Fitting a nanobody to a DUF4280 domain-containing protein

A surface of strands and loops poses a mixed chemical problem: its hydrophobic side chains favor burial, while its hydroxyls and backbone groups need hydrogen-bond partners once water is displaced. Here a 126-residue nanobody faces such a site on a DUF4280 domain-containing protein from Actinomycetes. However plausible they seem, all structures and binding outcomes here are computed, not measured.

Target sequence: MSGNLLTTAATVTCPHGGQATALPAQTRALAVGAPIDTQADLYTVAGCTFAVGGKPQPCVTIRWTGPSARIRAGGSPVLLQSSTGQCLSAEGVPQGPPNVTSVQQRVVGE

Starting nanobody: EVQLVESGGGLVQPGGSLRLSCAASGRIENIPAMAWYRQAPGKGRELVAGIFIIGGTTYADSVKGRFTISRDNAKNTLYLQMNSLRPEDTAVYYCAATQVEYSDNRYRPRRLRFYWGQGTLVTVSS

The predicted pose of the binder on its target:
């Protein structure tokens, strides 16, 4: 399935309401005025409050597993609204998929 | 409100080593990630290495095994140890940081901010 390209202007959250931010891996290729995100981007999650048995286990990063098959930027596959991934704890424990809740609507890929 | 100042760049021969430093000052609380980027002439800026405050590092494939990112929290300083340098590593290197402004309860982010240093030039040539 195709989907809108993710850029640094998109809103992405973890399953627990933490806000994900991308430090972009490249800044030259833009969509709607913002750098296109790629699988190589450094995604961090802030503000996740998830806990197991009273012990905090927040999401801290996103591992994207299903980037665009066809489009690359800066040598890495771009991310789409439809891209699959996992939010991970500091120990690397999968915590559920990221939620893309806002994304530019003009540039689509597959 | 965060200032990032890079240092340690210079001219070095192939095979040599350099260590870059990035001093952070100002309101430096709540910085979940810091990173080094580089930009060669005529190229886009690319991620070299990143480090998370609560653990974990990542590296571009082109620098794995040669570069090491580290952070000294007591000095609020980010480092990049660069070994086995090659001409392809020639670039301006930039320090970057993310900062999160939390709500009053400290669990809901209110704003994300990004900061960049001015860069330090690394030239690898004989």
């Amino acid at each position: 399935m195709s989907g809108n390209l993710l850029t640094t202007a998109a809103t992405v959250t973890c399953p627990h309401g933490g806000q994900a931010t991308a430090l972009p891996a490249q800044t030259r290729a833009l969509a709607v005025g913002a750098p296109i995100d790629t699988q190589a981007d450094l995604y961090t999650v802030a503000g996740c409050t998830f806990a197991v048995g009273g012990k905090p286990q927040p999401c801290v990063t996103i591992r994207w597993t299903g980037p665009s098959a066809r489009i690359r930027a800066g040598g890495s596959p771009v991310l789409l609204q439809s891209s699959t991934g996992q939010c991970l704890s500091a120990e690397g424990v999968p915590q559920g998929p990221p939620n893309v809740t806002s994304v530019q609507q003009r540039v689509v890929g597959e | 409100e965060v200032q990032l100042v890079e240092s340690g760049g210079g001219l070095v021969q192939p095979g040599g080593s350099l260590r870059l430093s990035c001093a952070a000052s100002g309101r430096i609380e709540n910085i979940p990630a810091m990173a080094w980027y580089r930009q060669a002439p005529g190229k886009g800026r690319e991620l070299v290495a990143g480090i998370f405050i609560i653990g974990g590092t990542t590296y571009a494939d082109s620098v794995k095994g040669r570069f090491t990112i580290s952070r000294d929290n007591a000095k609020n300083t980010l480092y990049l140890q660069m070994n086995s340098l090659r001409p392809e590593d020639t670039a301006v290197y930039y320090c970057a940081a993310t900062q999160v402004e939390y709500s009053d309860n400290r669990y809901r982010p209110r704003r994300l901010r990004f900061y960049w240093g001015q860069g330090t030039l690394v030239t690898v040539s004989s």

Numbering is sequential along each chain, not by an antibody scheme, and residues are the binder's unless marked as the target's. Each round edits the parent, the best design so far.

1. Q: Which way does Ile54 to Phe, in CDR2, shift affinity? A: Neither way; predicted affinity is about unchanged. The ring keeps isoleucine's contact with target Val60 and also reaches target Ala90, without evident benefit. The parent stays.

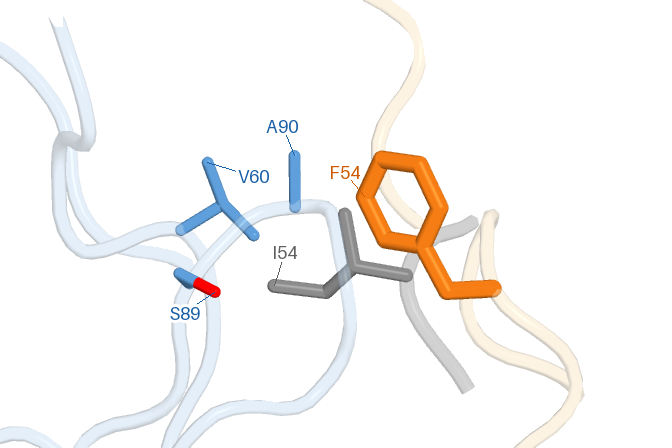
Ile54 to Phe near target Val60, Ser89 and Ala90, with the old side chain gray, the new one orange and target residues blue. In every panel, a dashed line is a polar contact in that particular model; the text counts only contacts that most of the models share.

2. Q: Do Ala33 to Glu in CDR1 and Tyr107 to Leu in CDR3 make a weaker binder? A: Yes, weaker in the prediction, and both are dropped. In the parent, Ala33 rests on target Thr44 and Tyr107 on target Thr49. The variant cannot be placed reliably. Burying a charge may be costly, but neither edit is isolated.

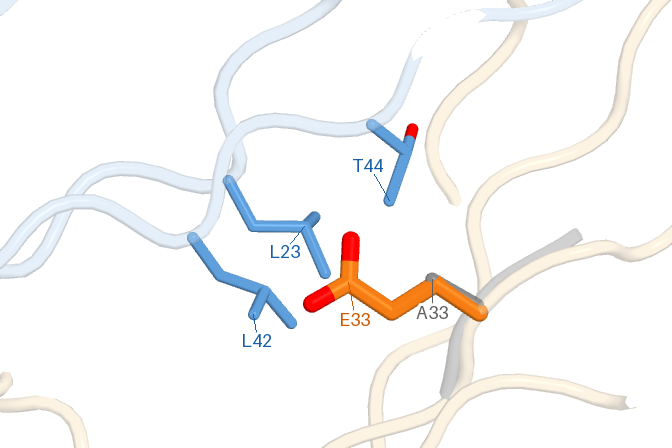
Ala33 to Glu, laid onto the parent's pose, with target Leu23, Leu42 and Thr44.

3. Q: Is the binder better, worse or equivalent with Phe52 to Tyr, in CDR2? A: Equivalent, as modelled. Phenylalanine lies against target Leu42, Tyr43, Thr44 and Thr61. Tyrosine still packs against target Leu42 and Thr61 and hydrogen-bonds to the backbone of target Tyr43, perhaps an even trade. Phe52 stays.

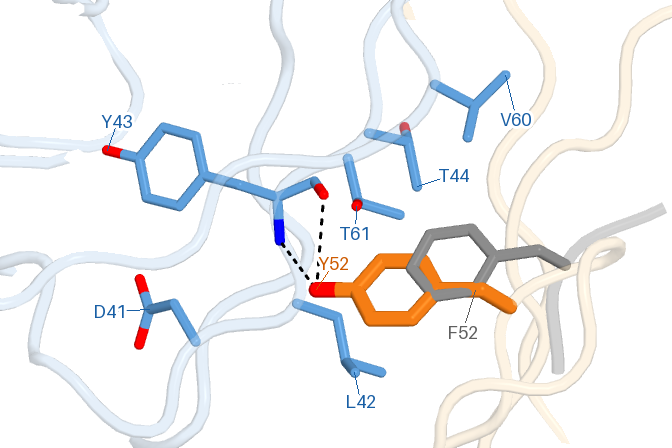
Phe52 to Tyr among target Leu42, Tyr43, Thr44 and Thr61.

4. Q: How do Pro109 to Tyr and Leu112 to Tyr, both in CDR3, alter the interaction? A: They leave the predicted interaction essentially unaltered. Position 109 loses its contact with target Gln19, while Tyr112 leans on target Thr21 as leucine does. Neither ring finds a new partner, and neither is kept.

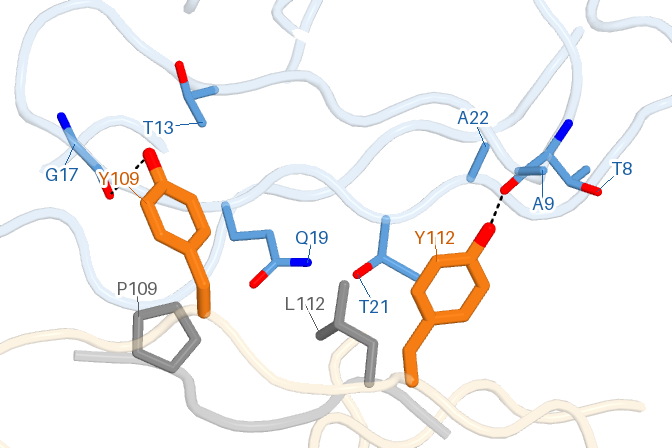
Pro109 to Tyr and Leu112 to Tyr, with target Gln19, Thr21 and Ala22.

5. Q: Does Ala33 to Gly compromise binding? A: Yes, predicted binding suffers, so Ala33 stays. The methyl group that meets target Thr44 is gone, and no dependable pose emerges. Lost packing or a looser backbone could be responsible.

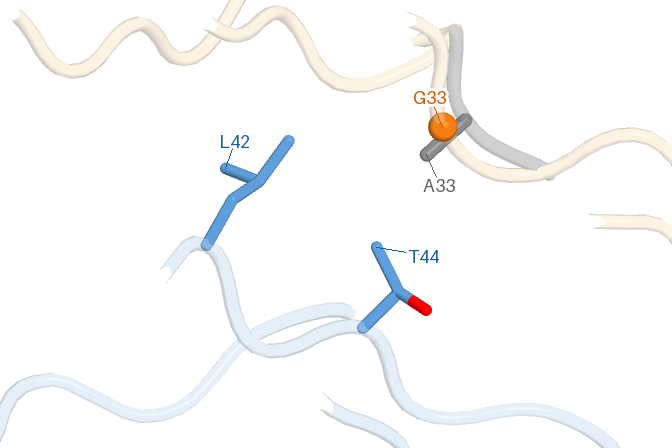
Ala33 to Gly beside target Leu42 and Thr44.

6. Q: In which direction does Ile54 to Thr move affinity? A: Upward; predicted affinity rises, and this becomes the parent. The binder shifts, taking position 54 from target Val60 to target Leu88, Ala90 and Gly92. Ile53 now meets target Ala90 and Asp61 forms a salt bridge with target Arg72, though Phe52 loses some packing. A side chain smaller and more polar than isoleucine or phenylalanine may permit this seating.

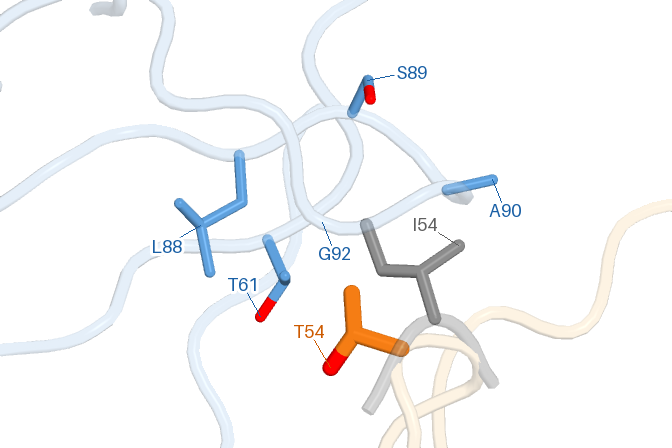
Ile54 to Thr near target Leu88, Ala90 and Gly92, with the old binder laid onto the new pose.

7. Q: Do Thr58 to Val in CDR2 and Thr98 to Ser in CDR3 weaken the binder? A: No, it is predicted to be stronger, and both carry forward. Thr58 packs against target Ala40, which valine only grazes. Thr98 brushes target Leu23 and Thr44, and serine only the latter. These contacts do not explain the gain, and neither edit can take sole credit.

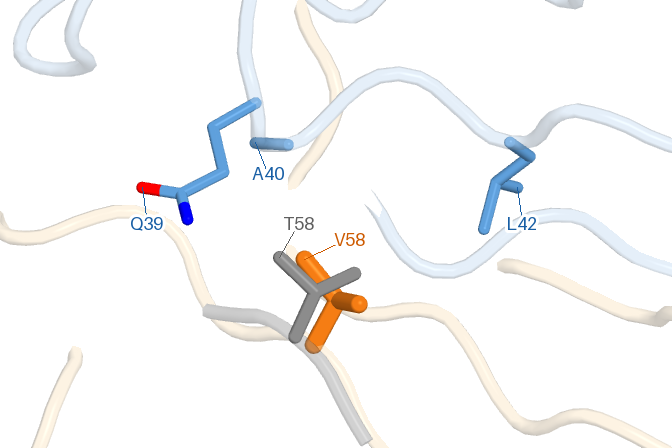
Thr58 to Val beside target Gln39, Ala40 and Leu42.

8. Q: Does Leu112 to Gln give a better, worse or equivalent binder? A: A better one, by prediction, and the new parent. Leucine only packs, against target Thr21, Thr44, Val45 and Ala46. Glutamine retains much of that and hydrogen-bonds to the backbone and side chain of both threonines. Its amide probably satisfies polar groups that leucine merely covers. Ser98 also gains a hydrogen bond to target Thr44.

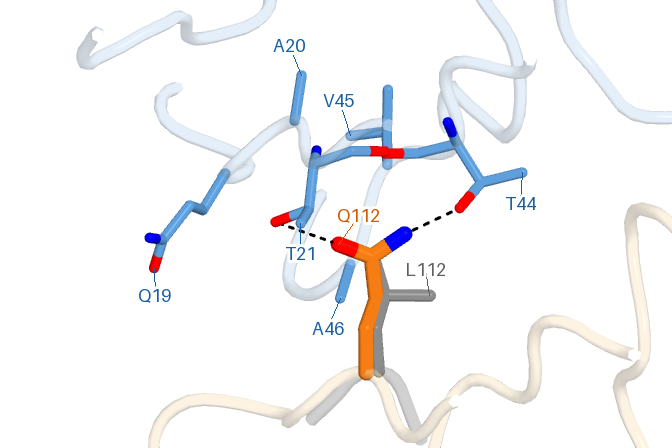
Leu112 to Gln among target Gln19, Thr21, Thr44 and Ala46.

9. Q: What does Ser98 to Val do to the interaction? A: The modelled interaction is enhanced, and Val98 joins the parent. It trades serine's hydrogen bond to target Thr44 for packing against target Leu23 and Thr44. Tyr37 also gains packing and a hydrogen bond to the backbone at target Leu23. Covering this leucine seems worth more than the lost bond.

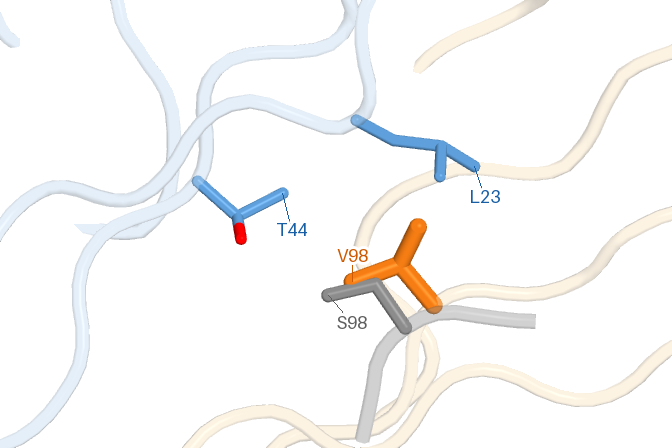
Ser98 to Val with target Leu23 and Thr44.

10. Q: Do Pro32 to Thr in CDR1 and Asn105 to Ser in CDR3 compromise binding? A: No, predicted binding is intact, though no better, so the parent stays. Proline contacts target Thr44 and Val60, and threonine keeps only the latter. Position 105 has no lasting target contact in either form.

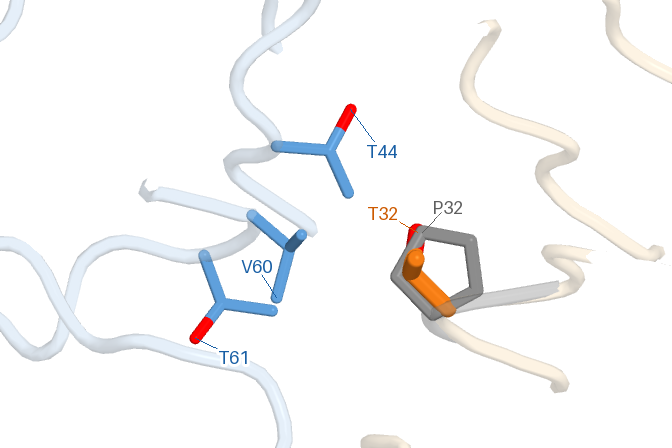
Pro32 to Thr near target Thr44, Val60 and Thr61.

11. Q: Which way does Phe52 to Ile shift affinity? A: Downward; predicted affinity drops sharply, and Phe52 stays. The ring spans target Leu42 and Thr61, whereas isoleucine meets target Leu42 and Thr44 in a shifted pose where Tyr37 loses hold of target Leu23. Since tyrosine is tolerated in round 3, an aromatic ring may be what seats the binder.

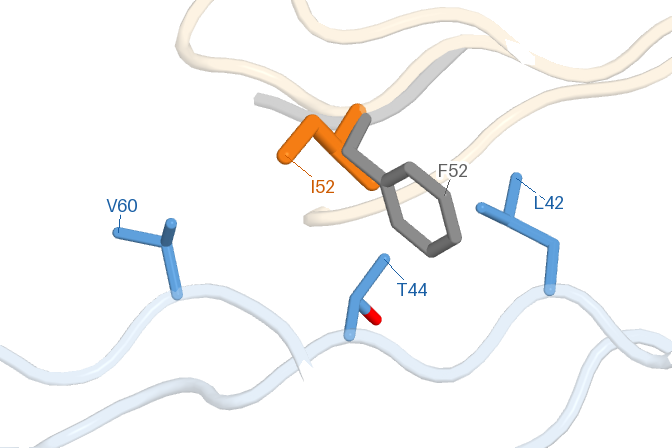
Phe52 to Ile near target Leu42, Thr44 and Val60, with the old binder laid onto the new pose.

12. Q: Does Pro32 to Thr alone make a weaker binder? A: Yes, far weaker as computed, and it is dropped. Proline's packing against target Thr44 and Val60 dwindles to a light touch on the former. Its rigidity may help shape CDR1, but the contacts do not explain why the same edit is tolerated alongside Asn105 to Ser.

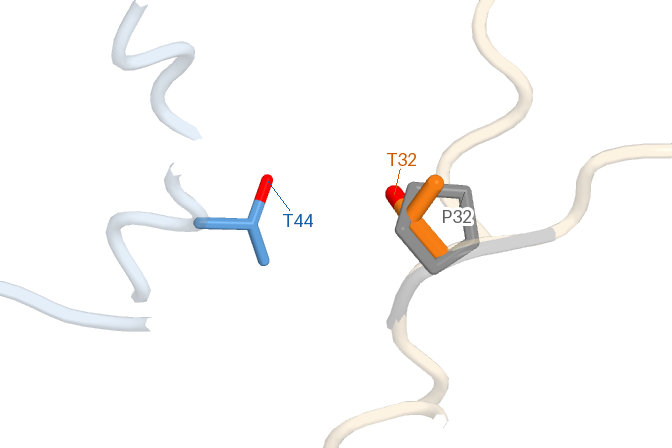
Pro32 to Thr beside target Thr44, with the old binder laid onto the new pose.

13. Q: Is Phe114 to Ile, in CDR3, better, worse or equivalent? A: Equivalent in the prediction, so Phe114 remains. Both side chains rest against target Leu23, suggesting that this contact needs hydrophobic surface but no ring.

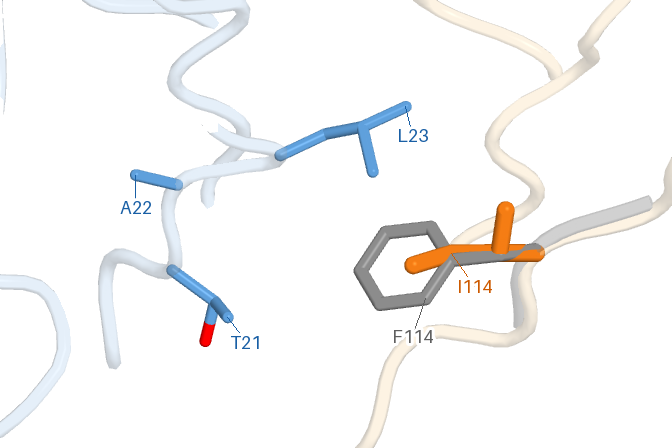
Phe114 to Ile with target Thr21, Ala22 and Leu23.

14. Q: How does Ala35 to Phe, in CDR1, alter the interaction? A: The predicted interaction is greatly diminished, and the edit is discarded. Alanine just brushes target Leu42, and the variant has no trustworthy pose. There is probably too little room for a ring.

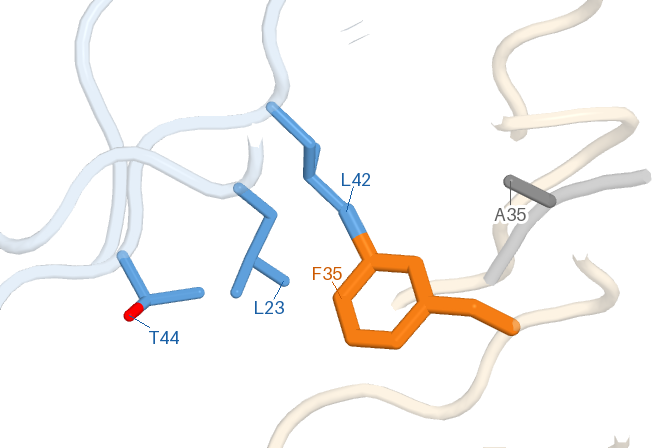
Ala35 to Phe near target Leu23, Leu42 and Thr44.

15. Q: Is binding compromised by Val58 to His with Pro109 to Thr? A: Yes, severely in the model, and neither is kept. Position 58 moves from target Ala40 to target Leu42, the pose shifts, and Tyr37 parts from target Leu23. Position 109 makes no stable contact before or after, so histidine is the likelier cause, though it is not tested alone.

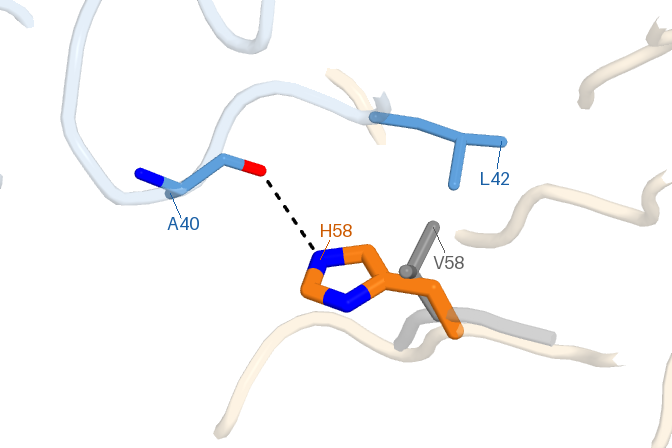
Val58 to His near target Ala40 and Leu42, with the old binder laid onto the new pose.

16. Q: In which direction does Ala96 to Asp, at the base of CDR3, move affinity? A: Steeply downward, by prediction, so Ala96 stays. Alanine lightly touches target Leu23, and the variant's placement is uncertain. A carboxylate beside that leucine would plausibly shed water without finding a partner.

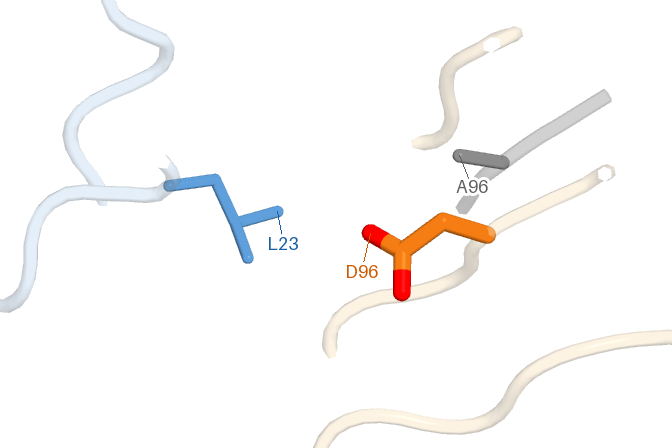
Ala96 to Asp beside target Leu23.

17. Q: Does Ile53 to Ser, in CDR2, weaken the binder? A: Yes, it is expected to be much weaker, and Ile53 stays. Isoleucine packs against target Ala90, which serine hardly reaches, and Tyr37 loses its hydrogen bond to the backbone of target Leu23. Hydrophobic bulk here may steady the wider interface.

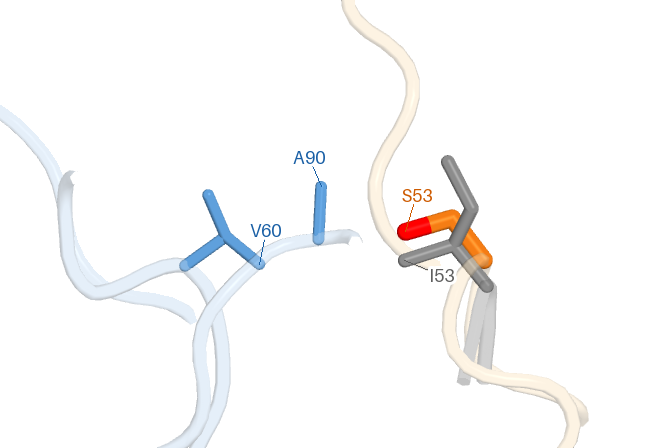
Ile53 to Ser with target Val60 and Ala90.

18. Q: Does Tyr107 to Trp give a better, worse or equivalent binder? A: An equivalent one, as computed, and the parent stays. Neither ring holds a contact with the target in this pose, so the extra surface presumably goes unused.

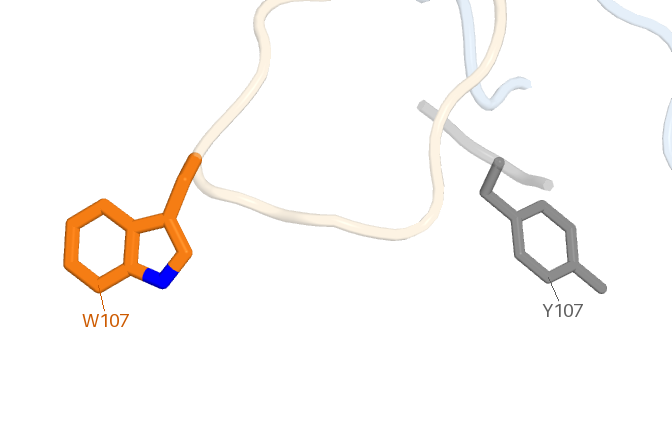
Tyr107 to Trp, with no target residue close enough to draw.

19. Q: How does Val58 to Phe change the interaction? A: The modelled interaction is greatly diminished, and Val58 stays. Both residues contact target Ala40, but despite some added CDR3 packing, Tyr37 loses its bond to target Leu23, Thr54 leaves target Leu88 and Asp61 leaves target Gly75. As may happen with histidine, a ring here seems to disturb contacts elsewhere.

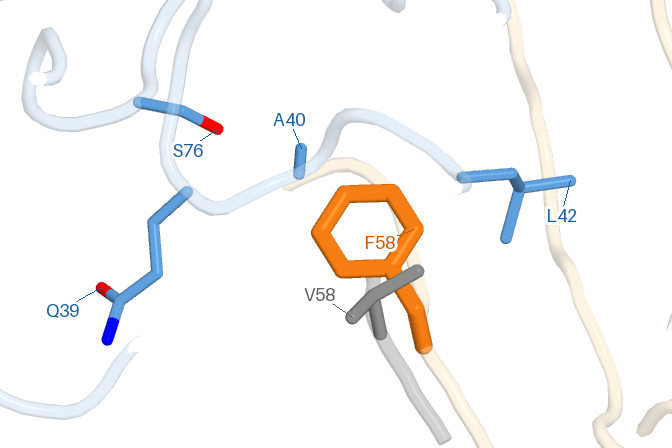
Val58 to Phe among target Gln39, Ala40, Leu42 and Ser76.

The best design is the parent from round 9, carrying Ile54 to Thr, Thr58 to Val, Thr98 to Val and Leu112 to Gln. It is predicted to bind far better than the start, with a confidently modelled interface.

Final nanobody: EVQLVESGGGLVQPGGSLRLSCAASGRIENIPAMAWYRQAPGKGRELVAGIFITGGTVYADSVKGRFTISRDNAKNTLYLQMNSLRPEDTAVYYCAAVQVEYSDNRYRPRRQRFYWGQGTLVTVSS

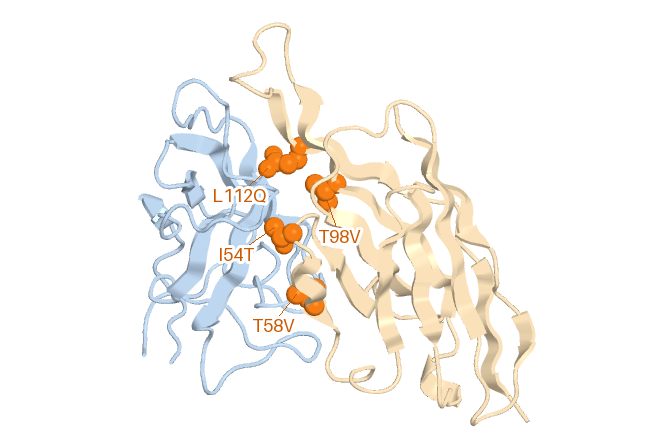
The final complex, with the target pale blue, the binder pale orange and side chains that differ from the start as orange spheres.

For this target, the predictions favor hydrophobic cover for target Leu23, supplied by Val98, Tyr37, Trp116 and either Phe or Ile at 114. Beside it they favor glutamine at 112, hydrogen-bonding to target Thr21 and Thr44. In CDR2 they prefer an aromatic ring at 52 against target Leu42 and Thr61, hydrophobic bulk at 53, threonine at 54 and a compact residue such as valine at 58. The framework adds hydrogen bonds from Tyr37 and Leu47 to the target's backbone and a salt bridge from Asp61 to target Arg72, though no edit tests these.

The predictions argue against rings at 35 and 58, aspartate at 96 and glycine at 33, and proline is the safer choice at 32. Added bulk at 107 or 109 shows no benefit. Overall, they favor matching the polarity of each target patch over enlarging side chains.